Nanobody substitutions against a bacterial universal stress protein

The nanobody covered a patch of the universal stress protein made up of a short beta strand, the loop that follows it, and the helices on either side. Interface scores calculated on predicted structures underlie every statement about binding here, so neither structures nor outcomes were measured.

Target sequence: MSFQRILIAVDDDPIAAHAADVGIGLARSLQAQVALVHSIDPSPIFTPESGVEATELALRAAQEGARLMADFRAKLPAESHVLQFIPQGAPGDEIVRAAKEWEADLIVVGSHGRRGLTRTLVGSVAEAVMRKSPCPILVVRAKE

Starting nanobody, numbered sequentially along the chain: EVQLVESGGGLVQAGGSLRLSCVASGITLDSLVLAWYRQPPGNERDWVATIWYDATNYADSVKGRFTVSRDNAKNTLYLQMNSLEPEDTATYYCWDLINDIWGQGTLVTVSS

The two are predicted to dock like this:
């Protein structure tokens, strides 16, 4: 048994970046297929009073997420068939949905988000993925 | 393998309407950032519209006349073009911005 379809959650914080590097390294070693996912939660962007502005901000956030994922895509061979997704929604739920739809056999996530709460063992995204994942998950901690 | 194929282009009189389609294969559209571009004869490709879920944005030259939409069940991106002008004459392309995949294009000619 080996992992052949590895879904990697990507974000710009240091722990998520480290997790993505670990996942990419593993995928290269196993010659696995890779999907990169960057979820954008619209809740912090939307307000009832700013519908049009929220739409423009959401689209800008999606385009910036695409640039972030391109940096990680570049770490895989150019000829590789790497799929990339930017779902809209709560990150934990959308990572799990992407894994189900793409039939991932491993999910790679960071243990915490951007800052994370001090003294928690896992952040809310990693916790949600652990509870709901259809497949094994690799939770990557900070390097220290 | 991932492909995007445009269709629906043709000759139409000024003031008319046309709907372009872009059918995807090898990838589902629902979590992608998708765009329409157009290339007028002898010019560079110009941005027309972008869509991500319900978020859309349009070039000023087409606002109010063009509507981008998608049907995830048919894995298809649409561009509804109304009140067409001769300046809308171009080859229209759909683009998956995230994965950097372009369609082959469909020609739209608007006659006076």
């Amino acid at each position: 048994m080996s992992f052949q379809r590895i879904l990697i959650a990507v974000d710009d914080d240091p722990i998520a970046a480290h997790a993505a590097d670990v996942g990419i390294g593993l995928a290269r070693s196993l010659q696995a297929q890779v999907a990169l996912v960057h979820s954008i939660d619209p809740s912090p962007i939307f307000t009832p009073e700013s519908g049009v502005e929220a739409t423009e901000l959401a689209l800008r956030a999606a385009q910036e997420g695409a640039r972030l994922m391109a940096d990680f895509r570049a770490k895989l061979p150019a000829e590789s068939h790497v799929l990339q997704f930017i779902p809209q929604g709560a990150p934990g739920d959308e990572i799990v949905r992407a894994a189900k739809e793409w039939e991932a056999d491993l999910i790679v996530v960071g243990s915490h988000g951007r800052r994370g709460l001090t003294r928690t063992l896992v952040g809310s995204v990693a916790e949600a993925v652990m509870r709901k994942s259809p497949c094994p998950i690799l939770v990557v901690r900070a390097k220290e | 393998e991932v492909q995007l194929v445009e269709s629906g282009g043709g000759l139409v009189q000024a003031g008319g309407s046309l709907r372009l389609s872009c059918v995807a294969s090898g990838i589902t559209l629902d979590s992608l950032v998708l765009a329409w571009y157009r290339q007028p004869p002898g010019n560079e490709r110009d941005w027309v519209a972008t869509i991500w879920y319900d978020a859309t944005n349009y070039a000023d030259s087409v606002k109010g006349r063009f509507t981008v939409s998608r049907d995830n069940a048919k894995n298809t991106l649409y561009l509804q073009m109304n009140s067409l002008e001769p300046e809308d004459t171009a080859t229209y392309y759909c683009w998956d911005l995230i994965n950097d995949i372009w369609g082959q294009g469909t020609l739209v000619t608007v006659s006076s």

In the starting model, the nanobody's CDR1 lay against target Phe85, Pro87 and Arg97. CDR2 reached from target Ile86 and Gln88 to the helix bearing Leu59, and CDR3 met the strand at target Gln84. Each mutant was built on the best design so far and compared with it.

With p.Asn99Arg, in CDR3, predicted binding deteriorated sharply versus the starting design. Asn99 had rested against target Gln84 and hydrogen bonded to its backbone, whereas the mutant could not be placed on the target with confidence. A short amide can meet a strand at close range, and the long, charged arginine probably could not reproduce that geometry.

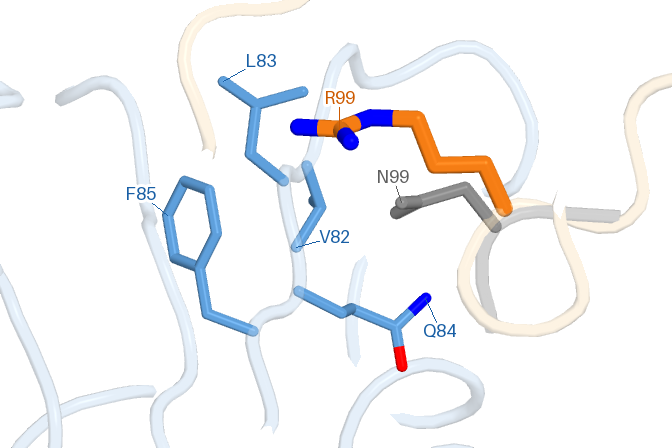
The p.Asn99Arg mutant laid onto the earlier pose near target Leu83, Gln84 and Phe85, with the old side chain in gray, the new one in orange and target residues in blue. In every panel, a dashed line is a polar contact in that particular model; only those that persist from model to model count as bonds in the text.

For p.Trp52Phe, in CDR2, the prediction was much weaker binding than the starting design. Trp52 had packed among target Ile40, Ala58, Ala62, Ile86 and Gln88, and had hydrogen bonded to the Ile86 backbone. No reliable pose emerged with phenylalanine. It is aromatic but has no counterpart to the indole NH, which suggested that a hydrophobic ring alone was not enough here.

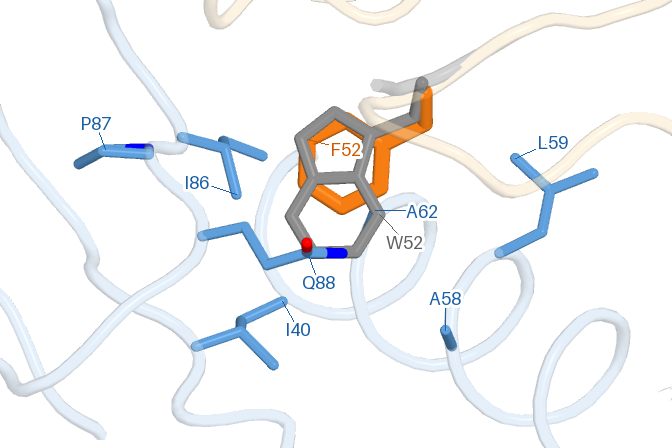
The p.Trp52Phe mutant laid onto the earlier pose, among target Ile40, Ala58, Ala62, Ile86 and Gln88.

When p.Leu32Ile, p.Trp52Val and p.Tyr53Ala were combined, modelled binding suffered badly, and the nanobody's position became uncertain. Leu32, in CDR1, had only grazed target Gln84 and Phe85. Tyr53, in CDR2, had lain against target Pro87 and Gln88 and hydrogen bonded to the Gln88 backbone. Trading neighbouring aromatics for small aliphatic side chains plausibly cost both packing and hydrogen bonding, although no single substitution could be blamed.

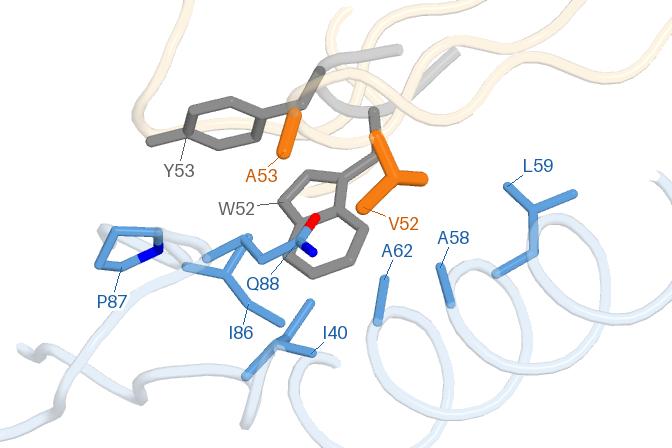
The p.Trp52Val and p.Tyr53Ala substitutions, with target Ala62, Ile86, Pro87 and Gln88.

In the models, p.Trp52Tyr appeared to boost binding, and this mutant became the best design so far. Tyr52 kept the same target neighbours as tryptophan and the hydrogen bond to the Ile86 backbone, while nanobody Ser31 lost its packing on target Phe85. Tyrosine differs from phenylalanine only by a hydroxyl, so the contrast between them pointed to a need for a hydrogen bond donor on the ring. The contacts did not explain why tyrosine outdid tryptophan.

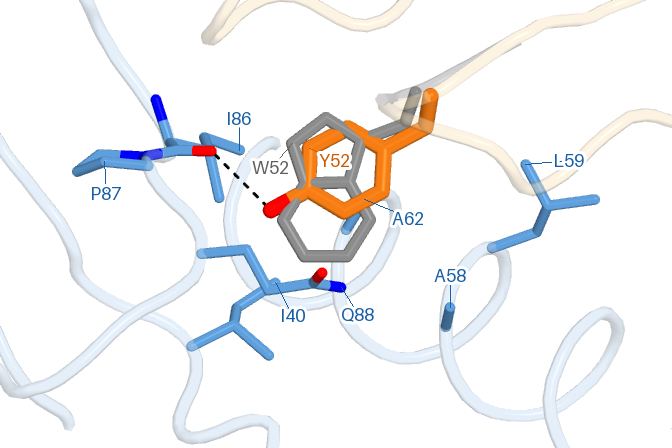
The p.Trp52Tyr substitution, with target Ile40, Ala58, Ala62, Ile86 and Gln88.

The CDR3 substitution p.Ile98Leu left predicted binding about unchanged and was not kept. Like isoleucine, leucine packed on target Gln84 and Ile86 and hydrogen bonded to Gln84 through its own backbone. It also reached target Ala66 and Phe85, but nanobody Tyr52 lost contact with target Ala58. The site seemed to accept either isomer, and touching more of the target brought no evident gain.

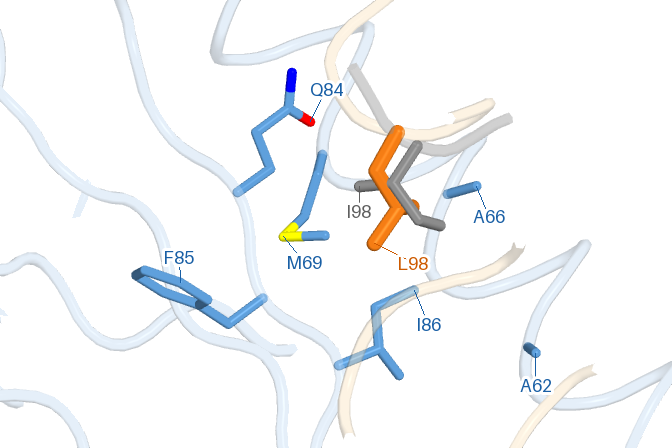
The p.Ile98Leu substitution, with target Ala66, Gln84, Phe85 and Ile86.

With p.Thr50Phe, in CDR2, computed binding deteriorated versus the best design so far. Thr50 was only brushing target Leu59 in that design, and phenylalanine made no lasting contact with the target at all. The larger ring may have crowded nearby nanobody side chains, but the contacts did not reveal a cause.

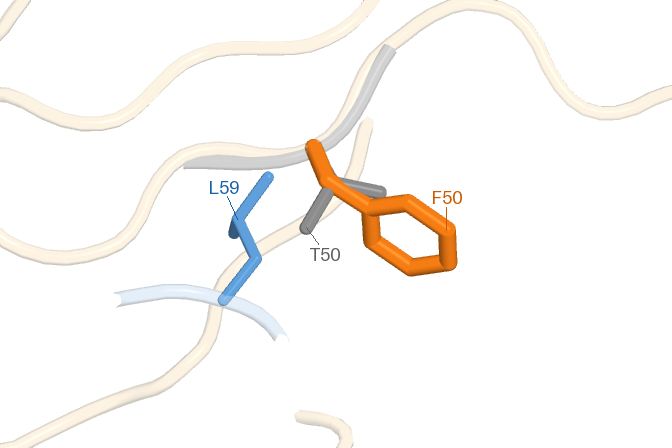
The p.Thr50Phe substitution, with target Leu59.

For p.Tyr52Asn, the predicted result was far weaker binding than the best design so far, with no dependable pose. Asparagine can donate a hydrogen bond, but it is probably too short to reach the target Ile86 backbone as tyrosine had. It also offers little nonpolar surface to target Ala58 and Ala62. Position 52 thus seemed to need the ring and the donor together.

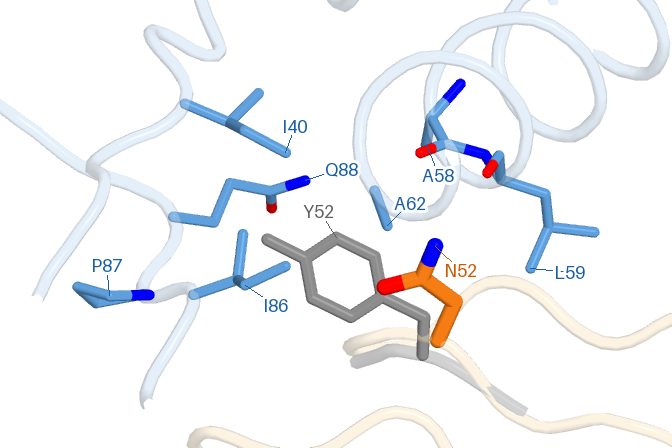
The p.Tyr52Asn mutant laid onto the earlier pose, among target Ile40, Ala58, Ala62, Ile86 and Gln88.

When p.Ile27Asp, p.Asp30Gly and p.Ser31Leu were made together in CDR1, predicted binding suffered severely, and the model settled on no clear arrangement. Ile27 had packed on target Phe85, and Asp30 had formed a salt bridge with target Arg97. Ser31 had touched target Pro87 and shared a backbone-to-backbone hydrogen bond with Ile86. A carboxylate beside Phe85 or a more flexible loop might have been responsible, but the effects could not be separated.

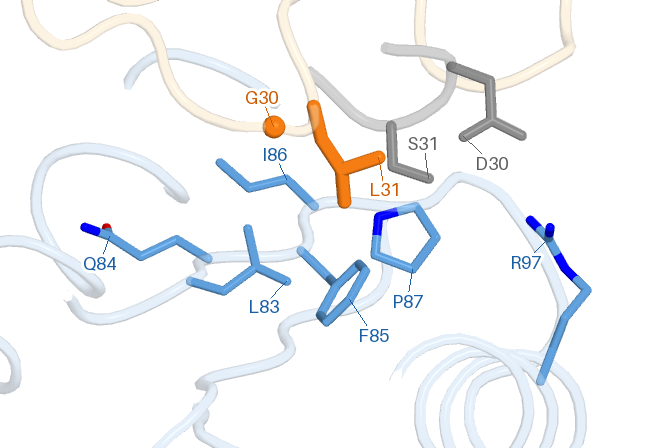
The p.Ser31Leu and p.Asp30Gly substitutions, with target Phe85, Ile86, Pro87 and Arg97.

The combination of p.Val33Leu, p.Tyr52Met and p.Tyr53Arg appeared to compromise modelled binding heavily, again leaving no trustworthy pose. Val33 had made only glancing contact with target Ala62, whereas the tyrosines had packed on the loop from target Ile86 to Gln88 and hydrogen bonded to its backbone. Methionine lacks both ring and donor, which fitted the earlier results at position 52, though the other substitutions may have contributed.

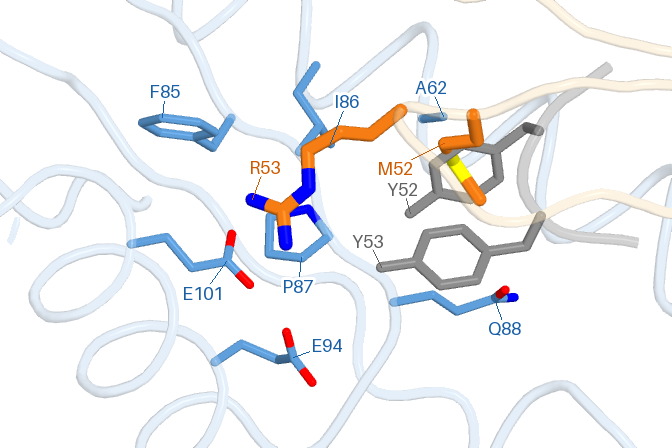
The p.Tyr52Met and p.Tyr53Arg substitutions, with target Ala62, Ile86, Pro87 and Gln88.

Tried again, now alongside Tyr52, p.Asn99Arg greatly weakened predicted binding to the target. The packing and backbone hydrogen bond of Asn99 at target Gln84 once more gave way to an unresolved pose. Arginine therefore seemed ill suited here whichever of the two aromatics occupied position 52.

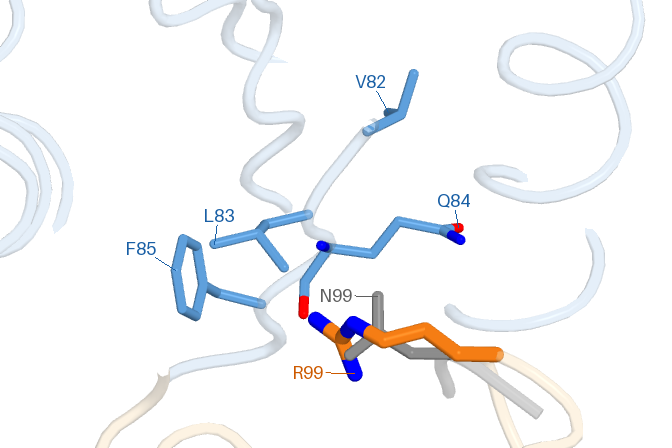
The p.Asn99Arg mutant in the Tyr52 background, laid onto the earlier pose near target Leu83, Gln84 and Phe85.

With p.Asn99Leu, modelled binding deteriorated steeply versus the best design so far, and no convincing complex formed. Leucine is uncharged and close to asparagine in size, but its side chain cannot hydrogen bond to the target Gln84 backbone. Taken with arginine, this suggested that the position needed a compact polar group.

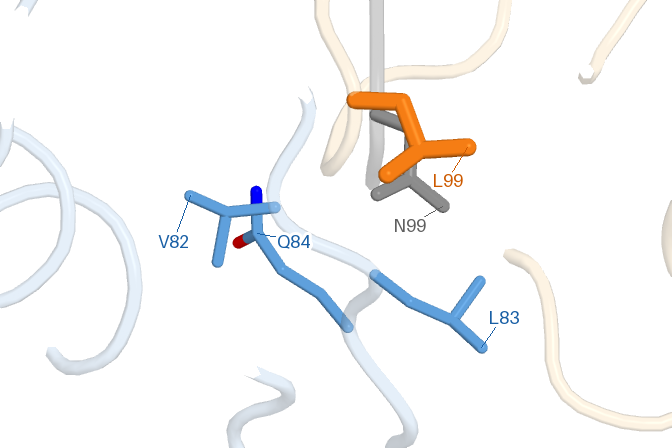
The p.Asn99Leu substitution, with target Val82, Leu83 and Gln84.

For p.Asp30Arg, in CDR1, the prediction was much stronger binding, making this the best design so far. Asp30 had paired with target Arg97 but sat near the like charge of Glu101. Arg30 instead formed salt bridges with target Glu94 and Glu101, and packed on Arg97 despite their shared positive charge. This helix face apparently suited a long basic side chain better than a short acidic one. Elsewhere, nanobody Val2 and Ile27 gained packing on target Leu83, and Leu32 on target Phe85, while Tyr52 lost target Ile40. A small shift of the whole nanobody may therefore have contributed.

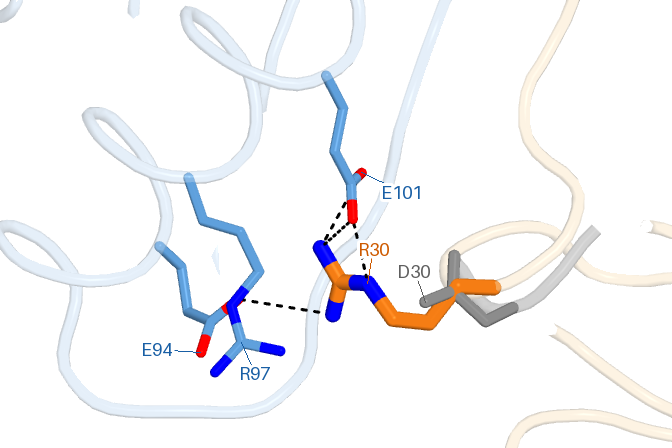
The p.Asp30Arg substitution, with target Glu94, Arg97 and Glu101.

When p.Tyr53Ile, p.Asn57Met and p.Ile98Val were combined, computed binding suffered. Ile53 still touched target Gln88 but lacked tyrosine's backbone hydrogen bond and its packing on Pro87. Met57, in CDR2, packed on target Leu59, which Asn57 had scarcely reached. Val98 preserved the contacts of isoleucine, although nanobody Asn99 lost a contact it had acquired with target Leu83. The missing tyrosine was a likely cause, but it was not tested alone.

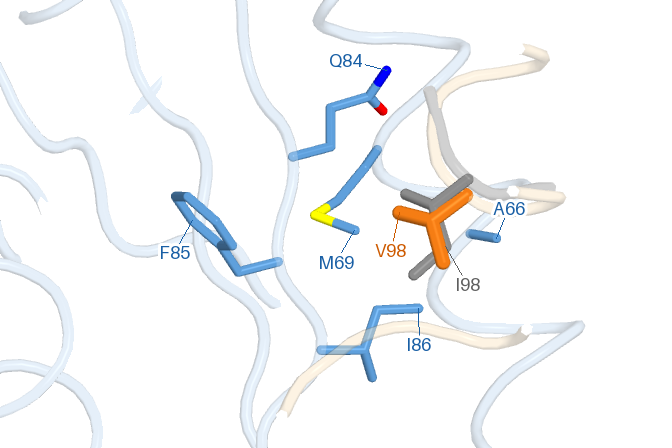
The p.Ile98Val substitution, with target Gln84, Phe85 and Ile86.

Together, p.Thr28Ser, p.Tyr52Phe and p.Tyr53Trp appeared to compromise predicted binding severely, and the mutant could not be positioned reliably. Thr28, in CDR1, had packed on target Glu101, and the tyrosines had hydrogen bonded to the backbone of target Ile86 and Gln88. Phenylalanine at position 52 had already fared badly alone, so the missing hydroxyl was a plausible explanation. Little could be concluded about Ser28 or Trp53.

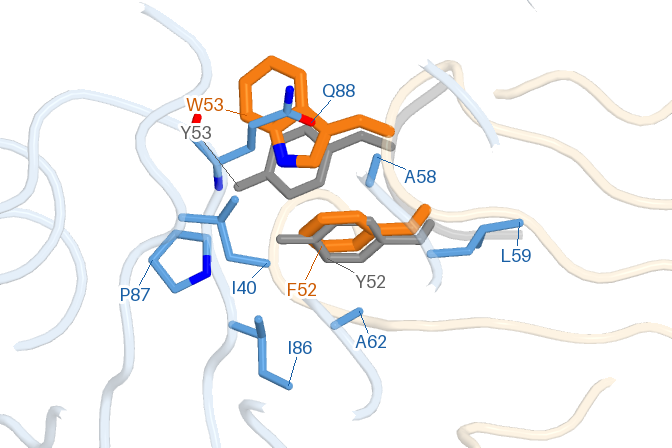
The p.Tyr52Phe and p.Tyr53Trp substitutions, with target Ala58, Ala62, Ile86, Pro87 and Gln88.

The combination of p.Thr28Pro, p.Ser31Phe and p.Asn57Lys strengthened predicted binding to the target and was kept. Pro28 retained threonine's contact with target Glu101 and added Phe85 and Trp102. Phe31 preserved serine's backbone hydrogen bond with target Ile86 and its packing on Pro87, and also reached Phe85, Arg97, Ala98 and Glu101. Lys57 packed on target Leu59 and formed a salt bridge with Glu56. Meanwhile, nanobody Arg30 gained packing on target Glu101 but lost its Glu94 salt bridge, and Leu32 lost its packing on target Phe85. Fuller nonpolar packing between strand and helix, together with the new charge pair, probably outweighed those losses, though no substitution could take the credit alone.

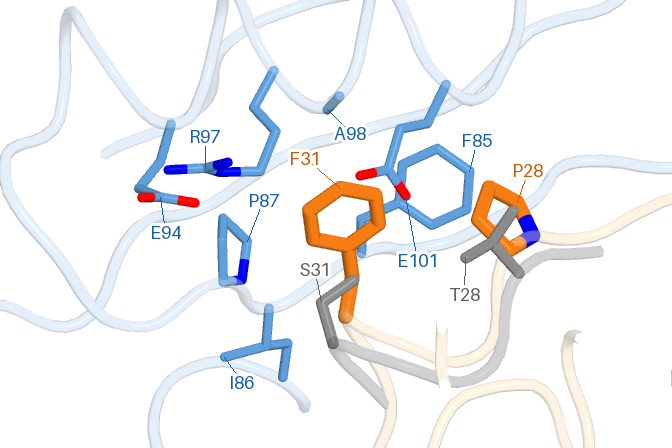
The p.Ser31Phe and p.Thr28Pro substitutions, with target Phe85, Ile86, Pro87, Arg97, Ala98 and Glu101.

This mutant was the best design overall, carrying p.Thr28Pro, p.Asp30Arg, p.Ser31Phe, p.Trp52Tyr and p.Asn57Lys. Its interface was modelled with confidence, and its predicted binding was far better than that of the starting nanobody.

Final sequence: EVQLVESGGGLVQAGGSLRLSCVASGIPLRFLVLAWYRQPPGNERDWVATIYYDATKYADSVKGRFTVSRDNAKNTLYLQMNSLEPEDTATYYCWDLINDIWGQGTLVTVSS

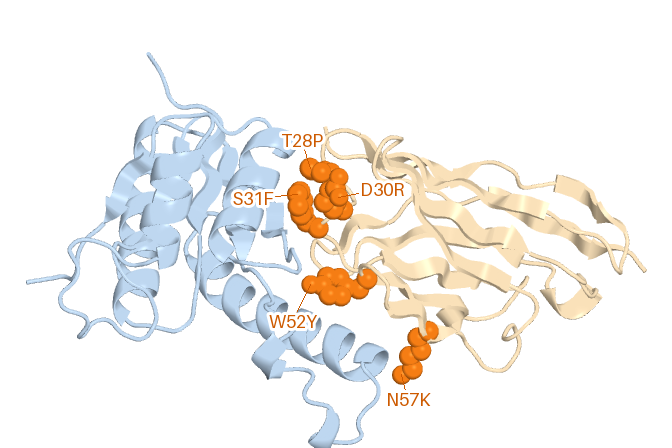
The whole final complex, with the target in pale blue, the nanobody in pale orange and side chains that differ from the start as orange spheres.

Overall, the predictions favored a binder that hydrogen bonded to the target's exposed backbone from Gln84 to Gln88 and packed closely on either side. Nanobody position 52 needed an aromatic ring bearing a donor, preferably tyrosine, and position 99 did best with asparagine. Tyr53 seemed worth keeping, although it was only ever replaced in combinations, and position 98 accepted isoleucine or leucine. Arginine was favored at position 30, facing target Glu101. Pro28, Phe31 and Lys57 were favored as a set, the first two covering target Phe85 and the adjoining helix and the lysine pairing with target Glu56. The predictions argued against phenylalanine or asparagine at position 52, arginine or leucine at position 99, and a bulky ring at position 50.